# Substitutions in a minibinder against Pyrobaculum RNA 2',3'-cyclic phosphodiesterase

The target, RNA 2',3'-cyclic phosphodiesterase from Pyrobaculum: MSLVRSFIAVDIESPDVIKKIEEVQREVLRLGLDIKLVERENLHITLRFLGEIPQSRVDSIIKALASVKFNKFMIKLAELGVFPDLSRPRVLWIGVSQGAEELTKLANIVRETVDKYAEHKEDREFTPHLTIGRIKSGQNAHKLREFVQRYKGVEFGVVAVEKVKLKRSVLTPRGPIYSDLFVLHLT

The starting design, a 91-residue minibinder: MSRRNGPQRYTVRAERRPGRLRARLFDEDGLLAIKDMDGDPFDKQVIANAVFDILLDQEEDDNDLLAVHKAVKRRETEATLSDGDTVVLDL

Backbone model:
Amino acid sequence: MSLVRSFIAVDIESPDVIKKIEEVQREVLRLGLDIKLVERENLHITLRFLGEIPQSRVDSIIKALASVKFNKFMIKLAELGVFPDLSRPRVLWIGVSQGAEELTKLANIVRETVDKYAEHKEDREFTPHLTIGRIKSGQNAHKLREFVQRYKGVEFGVVAVEKVKLKRSVLTPRGPIYSDLFVLHLT
Amino acid sequence: MSRRNGPQRYTVRAERRPGRLRARLFDEDGLLAIKDMDGDPFDKQVIANAVFDILLDQEEDDNDLLAVHKAVKRRETEATLSDGDTVVLDL
Repeated sequence: MSLVRSFIAVDIESPDVIKKIEEVQREVLRLGLDIKLVERENLHITLRFLGEIPQSRVDSIIKALASVKFNKFMIKLAELGVFPDLSRPRVLWIGVSQGAEELTKLANIVRETVDKYAEHKEDREFTPHLTIGRIKSGQNAHKLREFVQRYKGVEFGVVAVEKVKLKRSVLTPRGPIYSDLFVLHLT
Repeated sequence: MSRRNGPQRYTVRAERRPGRLRARLFDEDGLLAIKDMDGDPFDKQVIANAVFDILLDQEEDDNDLLAVHKAVKRRETEATLSDGDTVVLDL
């Protein structure tokens, strides 16, 4: 019996966009927050989180994903947001200002394709976001309101969505380590 | 965390004192985590924030964190996560 913590995602691979994201992350650190930043190799937009599932279901999901046909498209990454809200920010993320409709269509097709193998059907609304850091306490968190406002209208760049990946997550004391179980190339 | 078949069941309980709330997270084997929060322990926002934080510390998915936060504010007694796990909100 082998359980695999899995999710389906679009990785952020553009060097220029990653450089801009890392600049924001460095500025956030200067605020003195108690924050764990997302490492460049881990930057992604999740389409479907599957949790821990048996390897046999991973294998079924791979076969199902291999049948998906979807055209490549572009998204624009822009602005900052937080979860749950600015009164108590705990997750810092970058938004999708253009191409969110196509990304949502892709996420819905992925769900329709894989969820019968996932033990649970995801019926919640898809909210596209790129997490760049997780805030571990309230230390200096009040500074995020002004910081987030400075990024209103700010663009981080355009990214081509060309691949959908099934990824494995291994949780460690130093954070998650991801690896690719399958890569679907869009048309 | 090892699973045999199907989804797991977790419980969050609230312990209240003047000006603060202690959230405690349990699985079938016992206590997993504690999160202390300053604020009115009967304020749904304070309770929702404490539950959000305790699950964030468990490395739960962002969409699951939001769903549980909303469930607490709506006075629901449980929330289902993306992997089918249940969080019982004994608050």

The starting binder meets the target mainly through two helices. Helix 1 lies against a stretch that combines hydrophobic target residues Phe83 and Pro84 with positively charged Arg88 and Arg90. Helix 2 reaches a polar cluster of target His129, Thr131 and Arg134, and runs past the target loop carrying Arg124.

All structures and binding effects here come from a computer model, and none is measured. Every substitution is in the binder, and each trial builds on the current lead, the best design so far.

## Trial 1: p.Phe52Ile and p.Thr80Ser

Binder Phe52, in helix 1, rests against target Phe83, Pro84 and Arg90, while Thr80, in a binder loop, touches target His120. According to the structural model, the pair of substitutions greatly decreases binding.

The variant cannot be placed reliably, so its contacts are unknown. Isoleucine is still hydrophobic but lacks the broad aromatic face that probably suits this patch. The change at position 80 may share the blame.

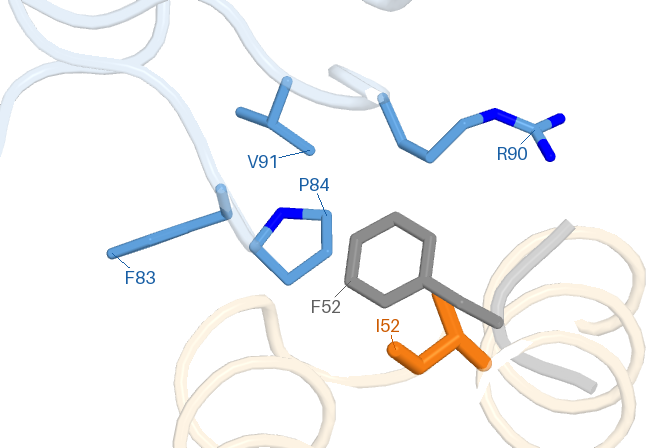
The p.Phe52Ile site, with the old side chain in gray, the new one in orange, and target Phe83, Pro84, Arg90 and Val91 in blue. These views use one predicted model apiece and draw its polar contacts as dashes; only those that persist from model to model count as bonds in the text.

## Trial 2: p.Ser82Ala

Binder Ser82 sits in a loop and hydrogen bonds to target Arg48 through its backbone. Should p.Ser82Ala be adopted, the target is expected to be held more weakly.

Ala82 makes no lasting target contact. The binder shifts, gaining contacts at target Thr127 and His129 but separating its Met37 and Gln45 from target Arg88 and Asp85, respectively. Since alanine has the same backbone, the serine hydroxyl may act indirectly by shaping the loop.

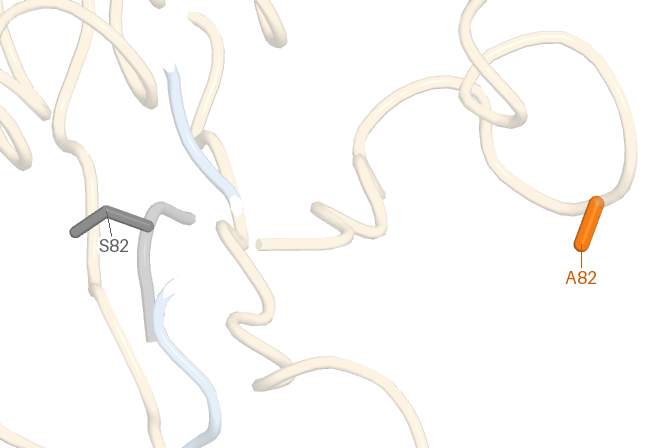
The p.Ser82Ala site, with the old binder laid onto the new pose.

## Trial 3: p.Asp62Gln

Binder Asp62, in helix 2, touches target Phe83, hydrogen bonds to His129 and Thr131, and forms a salt bridge with Arg134. Next to the current lead, the p.Asp62Gln variant is predicted to bind far worse.

No dependable bound arrangement emerges. Glutamine can hydrogen bond, but it is longer and neutral, and losing the charge that pairs with target Arg134 is a likely cause.

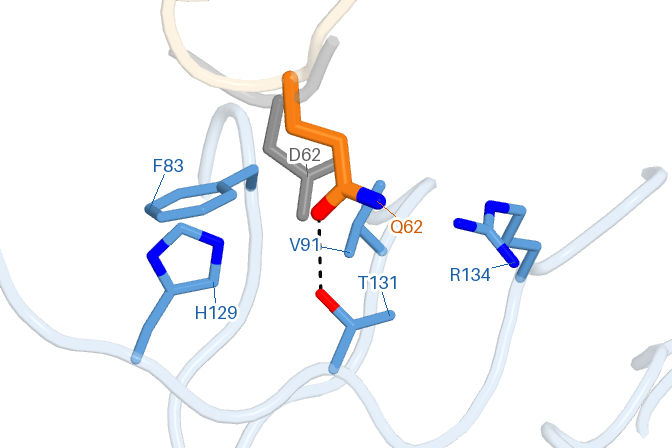
The p.Asp62Gln site with target Phe83, Val91, His129, Thr131 and Arg134.

## Trial 4: p.Asn63Tyr

Binder Asn63, in helix 2, only grazes target Arg124, Thr127 and His129. For the p.Asn63Tyr variant, computed affinity stays about level with the current lead, and the substitution is not kept.

Tyr63 lies against target Phe126, Thr127 and His129 and hydrogen bonds to the Thr127 backbone. There seems to be room for a ring here, but the added contacts bring no clear benefit.

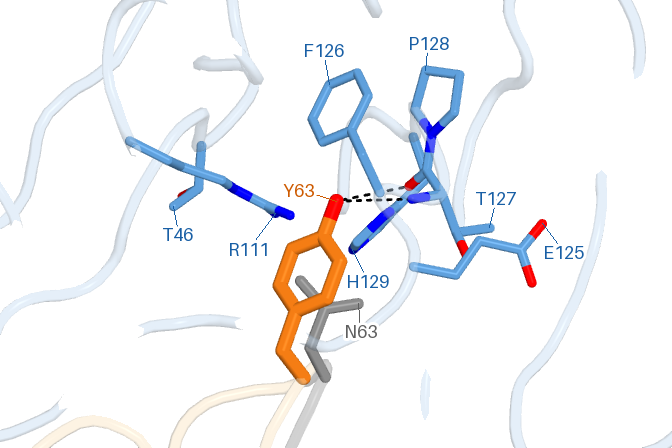
The p.Asn63Tyr site with nearby target residues, including Phe126, Thr127 and His129.

## Trial 5: p.Ser82Asp

Aspartate replaces the loop serine whose backbone bonds to target Arg48. The resulting binder is a weaker predicted hit than the current lead.

Asp82 finds no stable partner on the target. The pose changes, bringing binder Arg9 against target His120 and binder Asp62 against target His129. An acid might seem a natural match for target Arg48, but no salt bridge forms, and the loop may simply be disturbed.

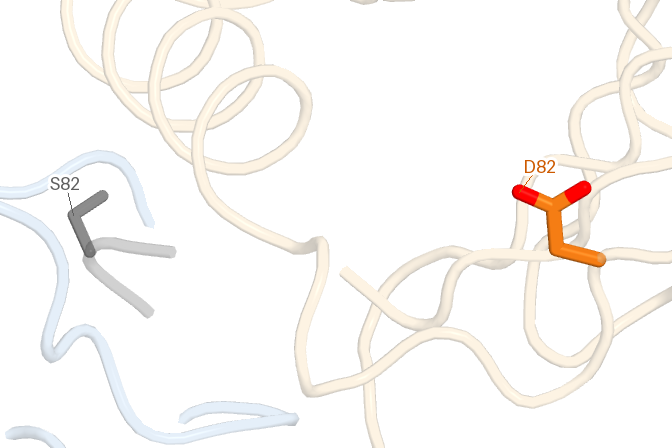
The p.Ser82Asp site, with the old binder superimposed on the new pose.

## Trial 6: p.Glu15Gln and p.Ser82Leu

Binder Glu15, in strand 1, has no regular target contact, while binder Ser82 has its backbone bond to target Arg48. According to the model, these substitutions together decrease binding.

Neither new residue engages the target. The binder moves, picking up contacts at target Arg5, His120 and His129 while its Met37 and Gln45 lose theirs. The same losses accompany p.Ser82Ala, which points toward position 82 without ruling out position 15.

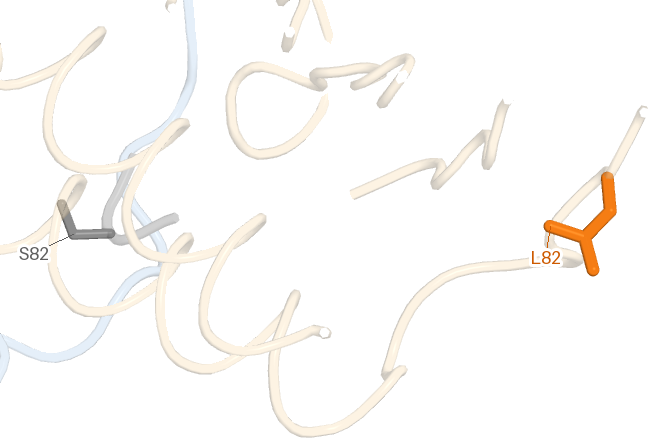
The p.Ser82Leu site, with the old binder overlaid on the new pose.

## Trial 7: p.Ala67Glu

Binder Ala67, in helix 2, sits against target Arg124. With p.Ala67Glu adopted, the modelled hold on the target is weaker.

Glu67 still touches target Arg124 but also comes close to target Glu125, so repulsion between the acids is plausible. In the shifted pose, binder Asn63 reaches target Phe126, but hydrogen bonds to target Arg48, Asp85 and His129 disappear. When placing a charge, check the neighbors of its apparent partner too.

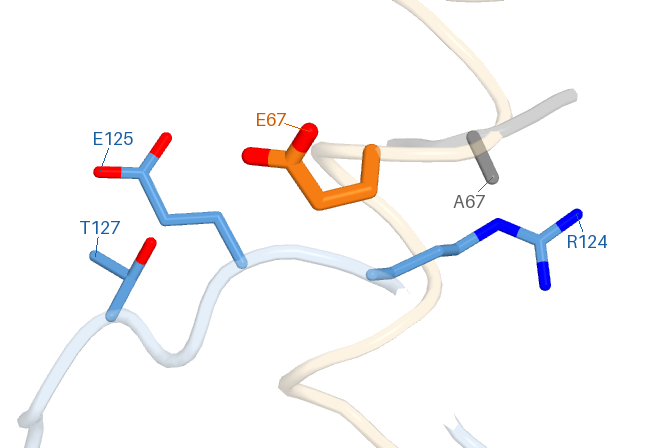
The p.Ala67Glu site with target Arg124, Glu125 and Thr127.

## Trial 8: p.Asp62Ser and p.Asp64Leu

In helix 2, binder Asp62 bonds to target His129, Thr131 and Arg134, and binder Asp64 forms a salt bridge with target Arg124. Next to the current lead, the double variant is predicted to bind worse.

Ser62 keeps only the contact with target Phe83, and Leu64 leans on target Arg124 without pairing with its charge. New hydrogen bonds form elsewhere to target Thr127 and Arg124, while the one to Arg48 goes. Removing acids that face arginines probably explains the decline, though their shares cannot be separated.

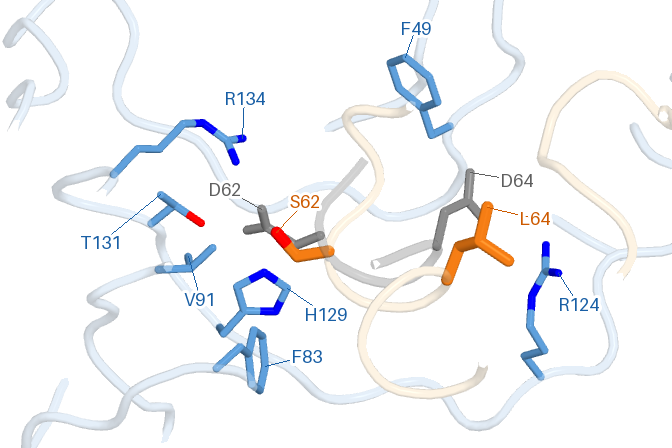
The p.Asp62Ser and p.Asp64Leu sites with target residues including Phe83, Arg124, His129, Thr131 and Arg134.

## Trial 9: p.Met37Gln and p.Asn49Asp

Binder Met37, in strand 3, and Asn49, in helix 1, both lie against target Arg88. For this variant, predicted affinity falls relative to the current lead.

Gln37 hardly reaches target Arg88, and Asp49 touches it without forming a salt bridge. A shift brings binder Lys35 near that same positive charge and trades hydrogen bonds to target Asp85 and Arg48 for one to Thr127. Poorer packing and repulsion may both contribute.

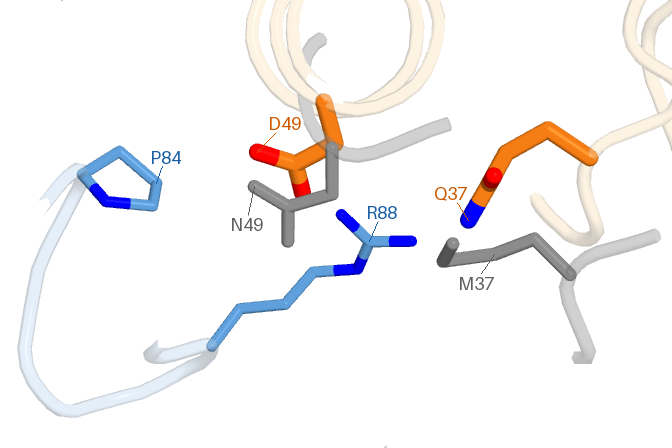
The p.Met37Gln and p.Asn49Asp sites with target Pro84 and Arg88.

## Trial 10: p.Ser82Trp

The largest side chain replaces binder Ser82, the loop residue bonded to target Arg48. This binder is computed to be a weaker hit than the current lead.

Trp82 does not settle on the target. The binder repositions, gaining contacts at target Thr127 and His129 and losing the bond from its Gln45 to target Asp85. Bulk apparently cannot replace whatever serine does for this loop.

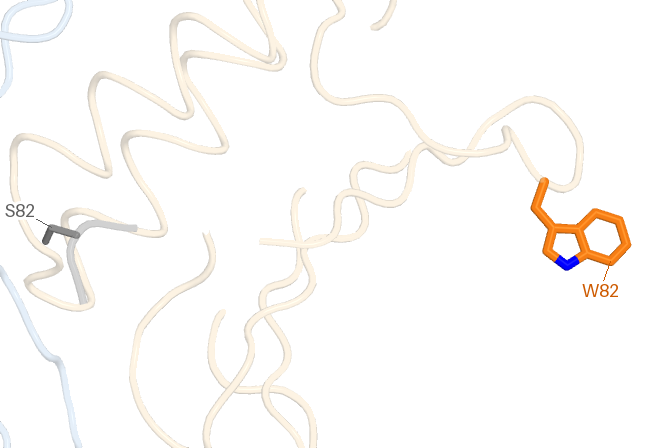
The p.Ser82Trp site, with the old binder aligned to the new pose.

## Trial 11: p.Met37Arg

Binder Met37 lays a flexible, uncharged side chain against target Arg88. According to the structural model, p.Met37Arg decreases binding.

Arg37 retains that packing but puts a positive charge near both target Arg88 and Arg90. With no other contacts changing, repulsion is the simplest reading.

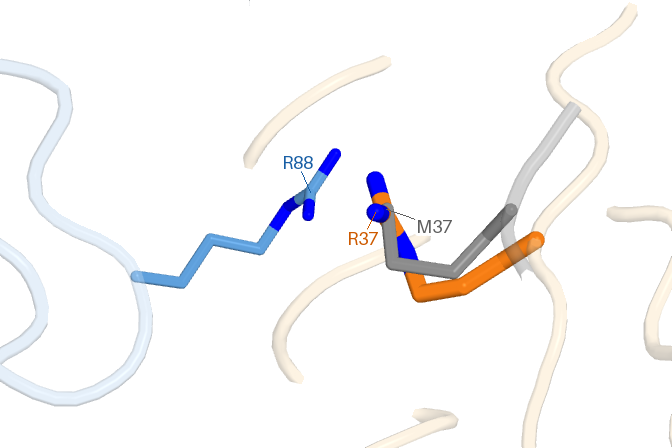
The p.Met37Arg site with target Arg88.

## Trial 12: p.Ser82Glu

Glutamate takes the place of binder Ser82, whose link to target Arg48 runs through the main chain. Should it be adopted, the target is predicted to be held more weakly.

Glu82 has no persistent target contact. In the altered pose, binder Gly6 and Gln8 bond to the target loop at His120 and Lys121, while binder Met37 and Gln45 lose their partners. Small, bulky and acidic replacements all move the binder, which suggests a structural role for serine.

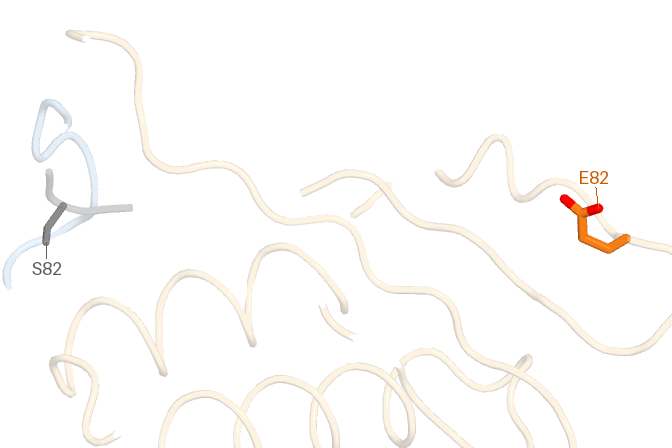
The p.Ser82Glu site, with the old binder fitted onto the new pose.

## Trial 13: p.Asp53Gln and p.Leu81Pro

Binder Asp53, in helix 1, forms salt bridges with target Arg88 and Arg90. Binder Leu81, in a loop, just brushes target His120 and Arg124. Next to the current lead, this variant binds far worse in the prediction.

The model finds no trustworthy pose. Glutamine removes a charge that complements the arginines, and proline restricts the backbone and could distort the loop. Either or both could be responsible.

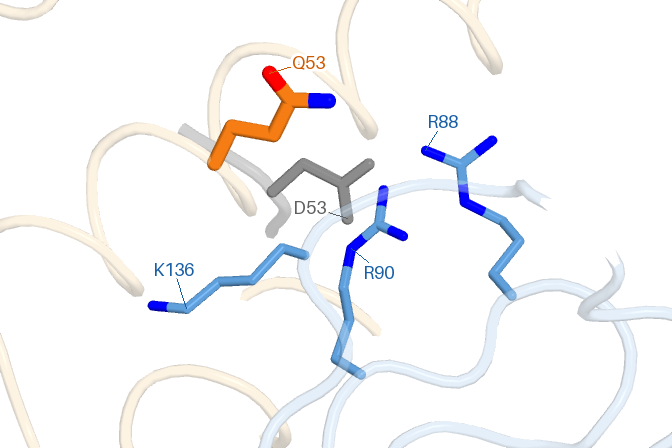
The p.Asp53Gln site with target Arg88, Arg90 and Lys136.

## Trial 14: p.Asn49Gln and p.Asp62Glu

Binder Asn49 touches target Arg88, and binder Asp62 bonds to target His129, Thr131 and Arg134 beside Phe83. Each substitution adds a methylene and keeps the functional group. Predicted affinity rises, and the variant becomes the current lead, carrying both forward.

Gln49 contacts target Pro84 and Arg88 and hydrogen bonds to the Arg88 backbone. Glu62 preserves the hydrogen bonds and salt bridge, now packing against target Val91 and Thr131. Target Arg88 gains a bond to the backbone of binder Asp38 but loses its salt bridge with binder Asp53, and binder Gln45 loses its bond to target Asp85.

Longer reach with the same chemistry probably helps, although neither substitution can be credited alone. Glutamate is about the size of the glutamine in trial 3, which strengthens the case for charge at position 62.

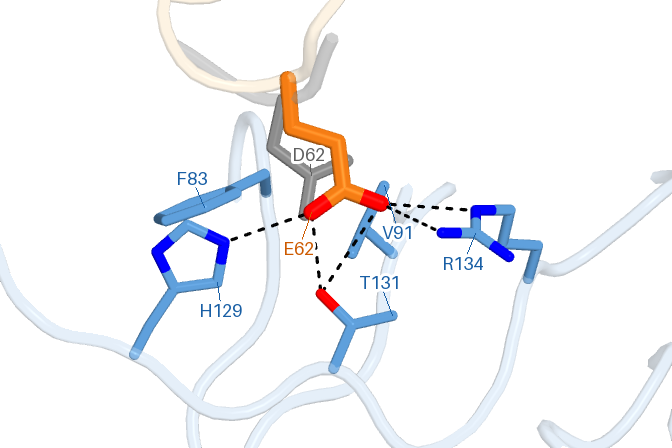
The p.Asp62Glu site with target Phe83, Val91, His129, Thr131 and Arg134.

## Trial 15: p.Leu65Ala

Binder Leu65 is in helix 2 and has no consistent contact with the target. The binder with p.Leu65Ala is a far stronger predicted hit and takes over as the current lead.

Ala65 does not engage the target either, but the pose shifts. Binder Asn5 now touches target Lys116 and hydrogen bonds to the backbones of target Asp115 and Ala118. Binder Asp53 loses packing against target Arg90, and binder Ser82 gives up its bond to target Arg48, so that bond appears dispensable. A smaller side chain may let helix 2 settle differently, but local contacts do not explain the gain.

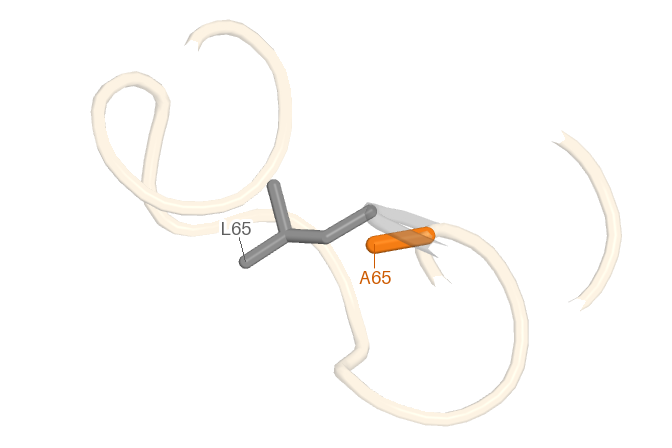
The p.Leu65Ala site, with no target residue close enough to show.

## Trial 16: p.Met37Gln and p.Arg74Glu

Binder Met37 rests on target Arg88, and binder Arg74, in helix 2, makes glancing contact with target Glu125. According to the model, the two substitutions decrease binding.

Gln37 only skims target Arg88, Glu74 has no steady partner, and binder Asn63 loses contacts with target Glu125 and Phe126. The weakened packing echoes trial 9, but p.Met37Gln is isolated in neither trial, and reversing a charge near target Glu125 could also hurt.

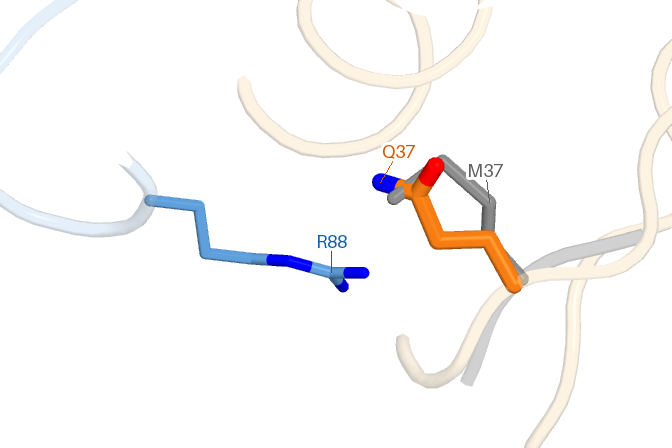
The p.Met37Gln site with target Arg88.

## Trial 17: p.Ala14Val

Binder Ala14, in strand 1, makes no sustained target contact. Should p.Ala14Val be adopted, the target is expected to be held more weakly.

Val14 also stays off the target, yet binder Asn5 loses its hold on target Asp115, Lys116 and Ala118. Binder Arg3 meets the like-charged target Arg57, and binder Asp64 touches target Arg124. The extra bulk may alter the binder's own packing and displace its N-terminal loop, though the link is indirect.

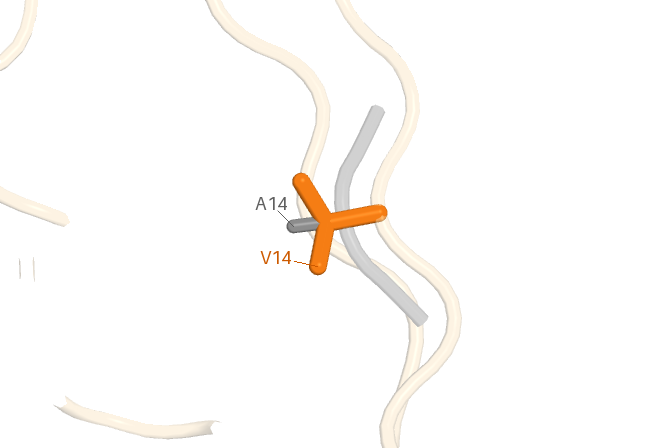
The p.Ala14Val site, with no target residue near enough to show.

## What this target wants from a binder

The best design overall comes from trial 15. It carries p.Asn49Gln, p.Asp62Glu and p.Leu65Ala and is predicted to bind far better than the start, in a confidently modelled complex.

Its sequence: MSRRNGPQRYTVRAERRPGRLRARLFDEDGLLAIKDMDGDPFDKQVIAQAVFDILLDQEEDENDALAVHKAVKRRETEATLSDGDTVVLDL

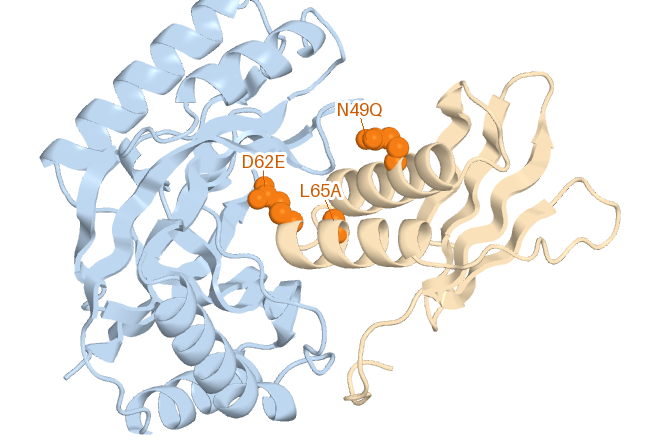
The final complex, with the target pale blue, the binder pale orange, and the side chains from p.Asn49Gln, p.Asp62Glu and p.Leu65Ala as orange spheres.

The predictions favor an acid at binder position 62, facing target His129, Thr131 and Arg134. The best combination has glutamate there, with glutamine at binder position 49 reaching the backbone of target Arg88. They also favor uncharged methionine at position 37 against that arginine. An aromatic ring at position 52, on target Phe83 and Pro84, and an acid at 53, opposite target Arg90, look worth keeping, though the evidence for both comes from paired substitutions.

Binder positions without direct target contacts matter as well. Alanine is preferred at both 65 and 14, in each case along with a pose in which binder Asn5 meets target Asp115, Lys116 and Ala118. The final model also pairs binder Arg9, Asp57, Lys70 and Lys73 with target Asp123, Arg90, Glu125 and Asp85, respectively, although no trial tests those salt bridges.

On the binder, the predictions argue against neutralizing position 62, placing a positive charge at 37 or an acid at 67, and replacing Ser82, at least in the starting design. A larger ring at position 63 is tolerated, but its extra contacts bring no predicted gain.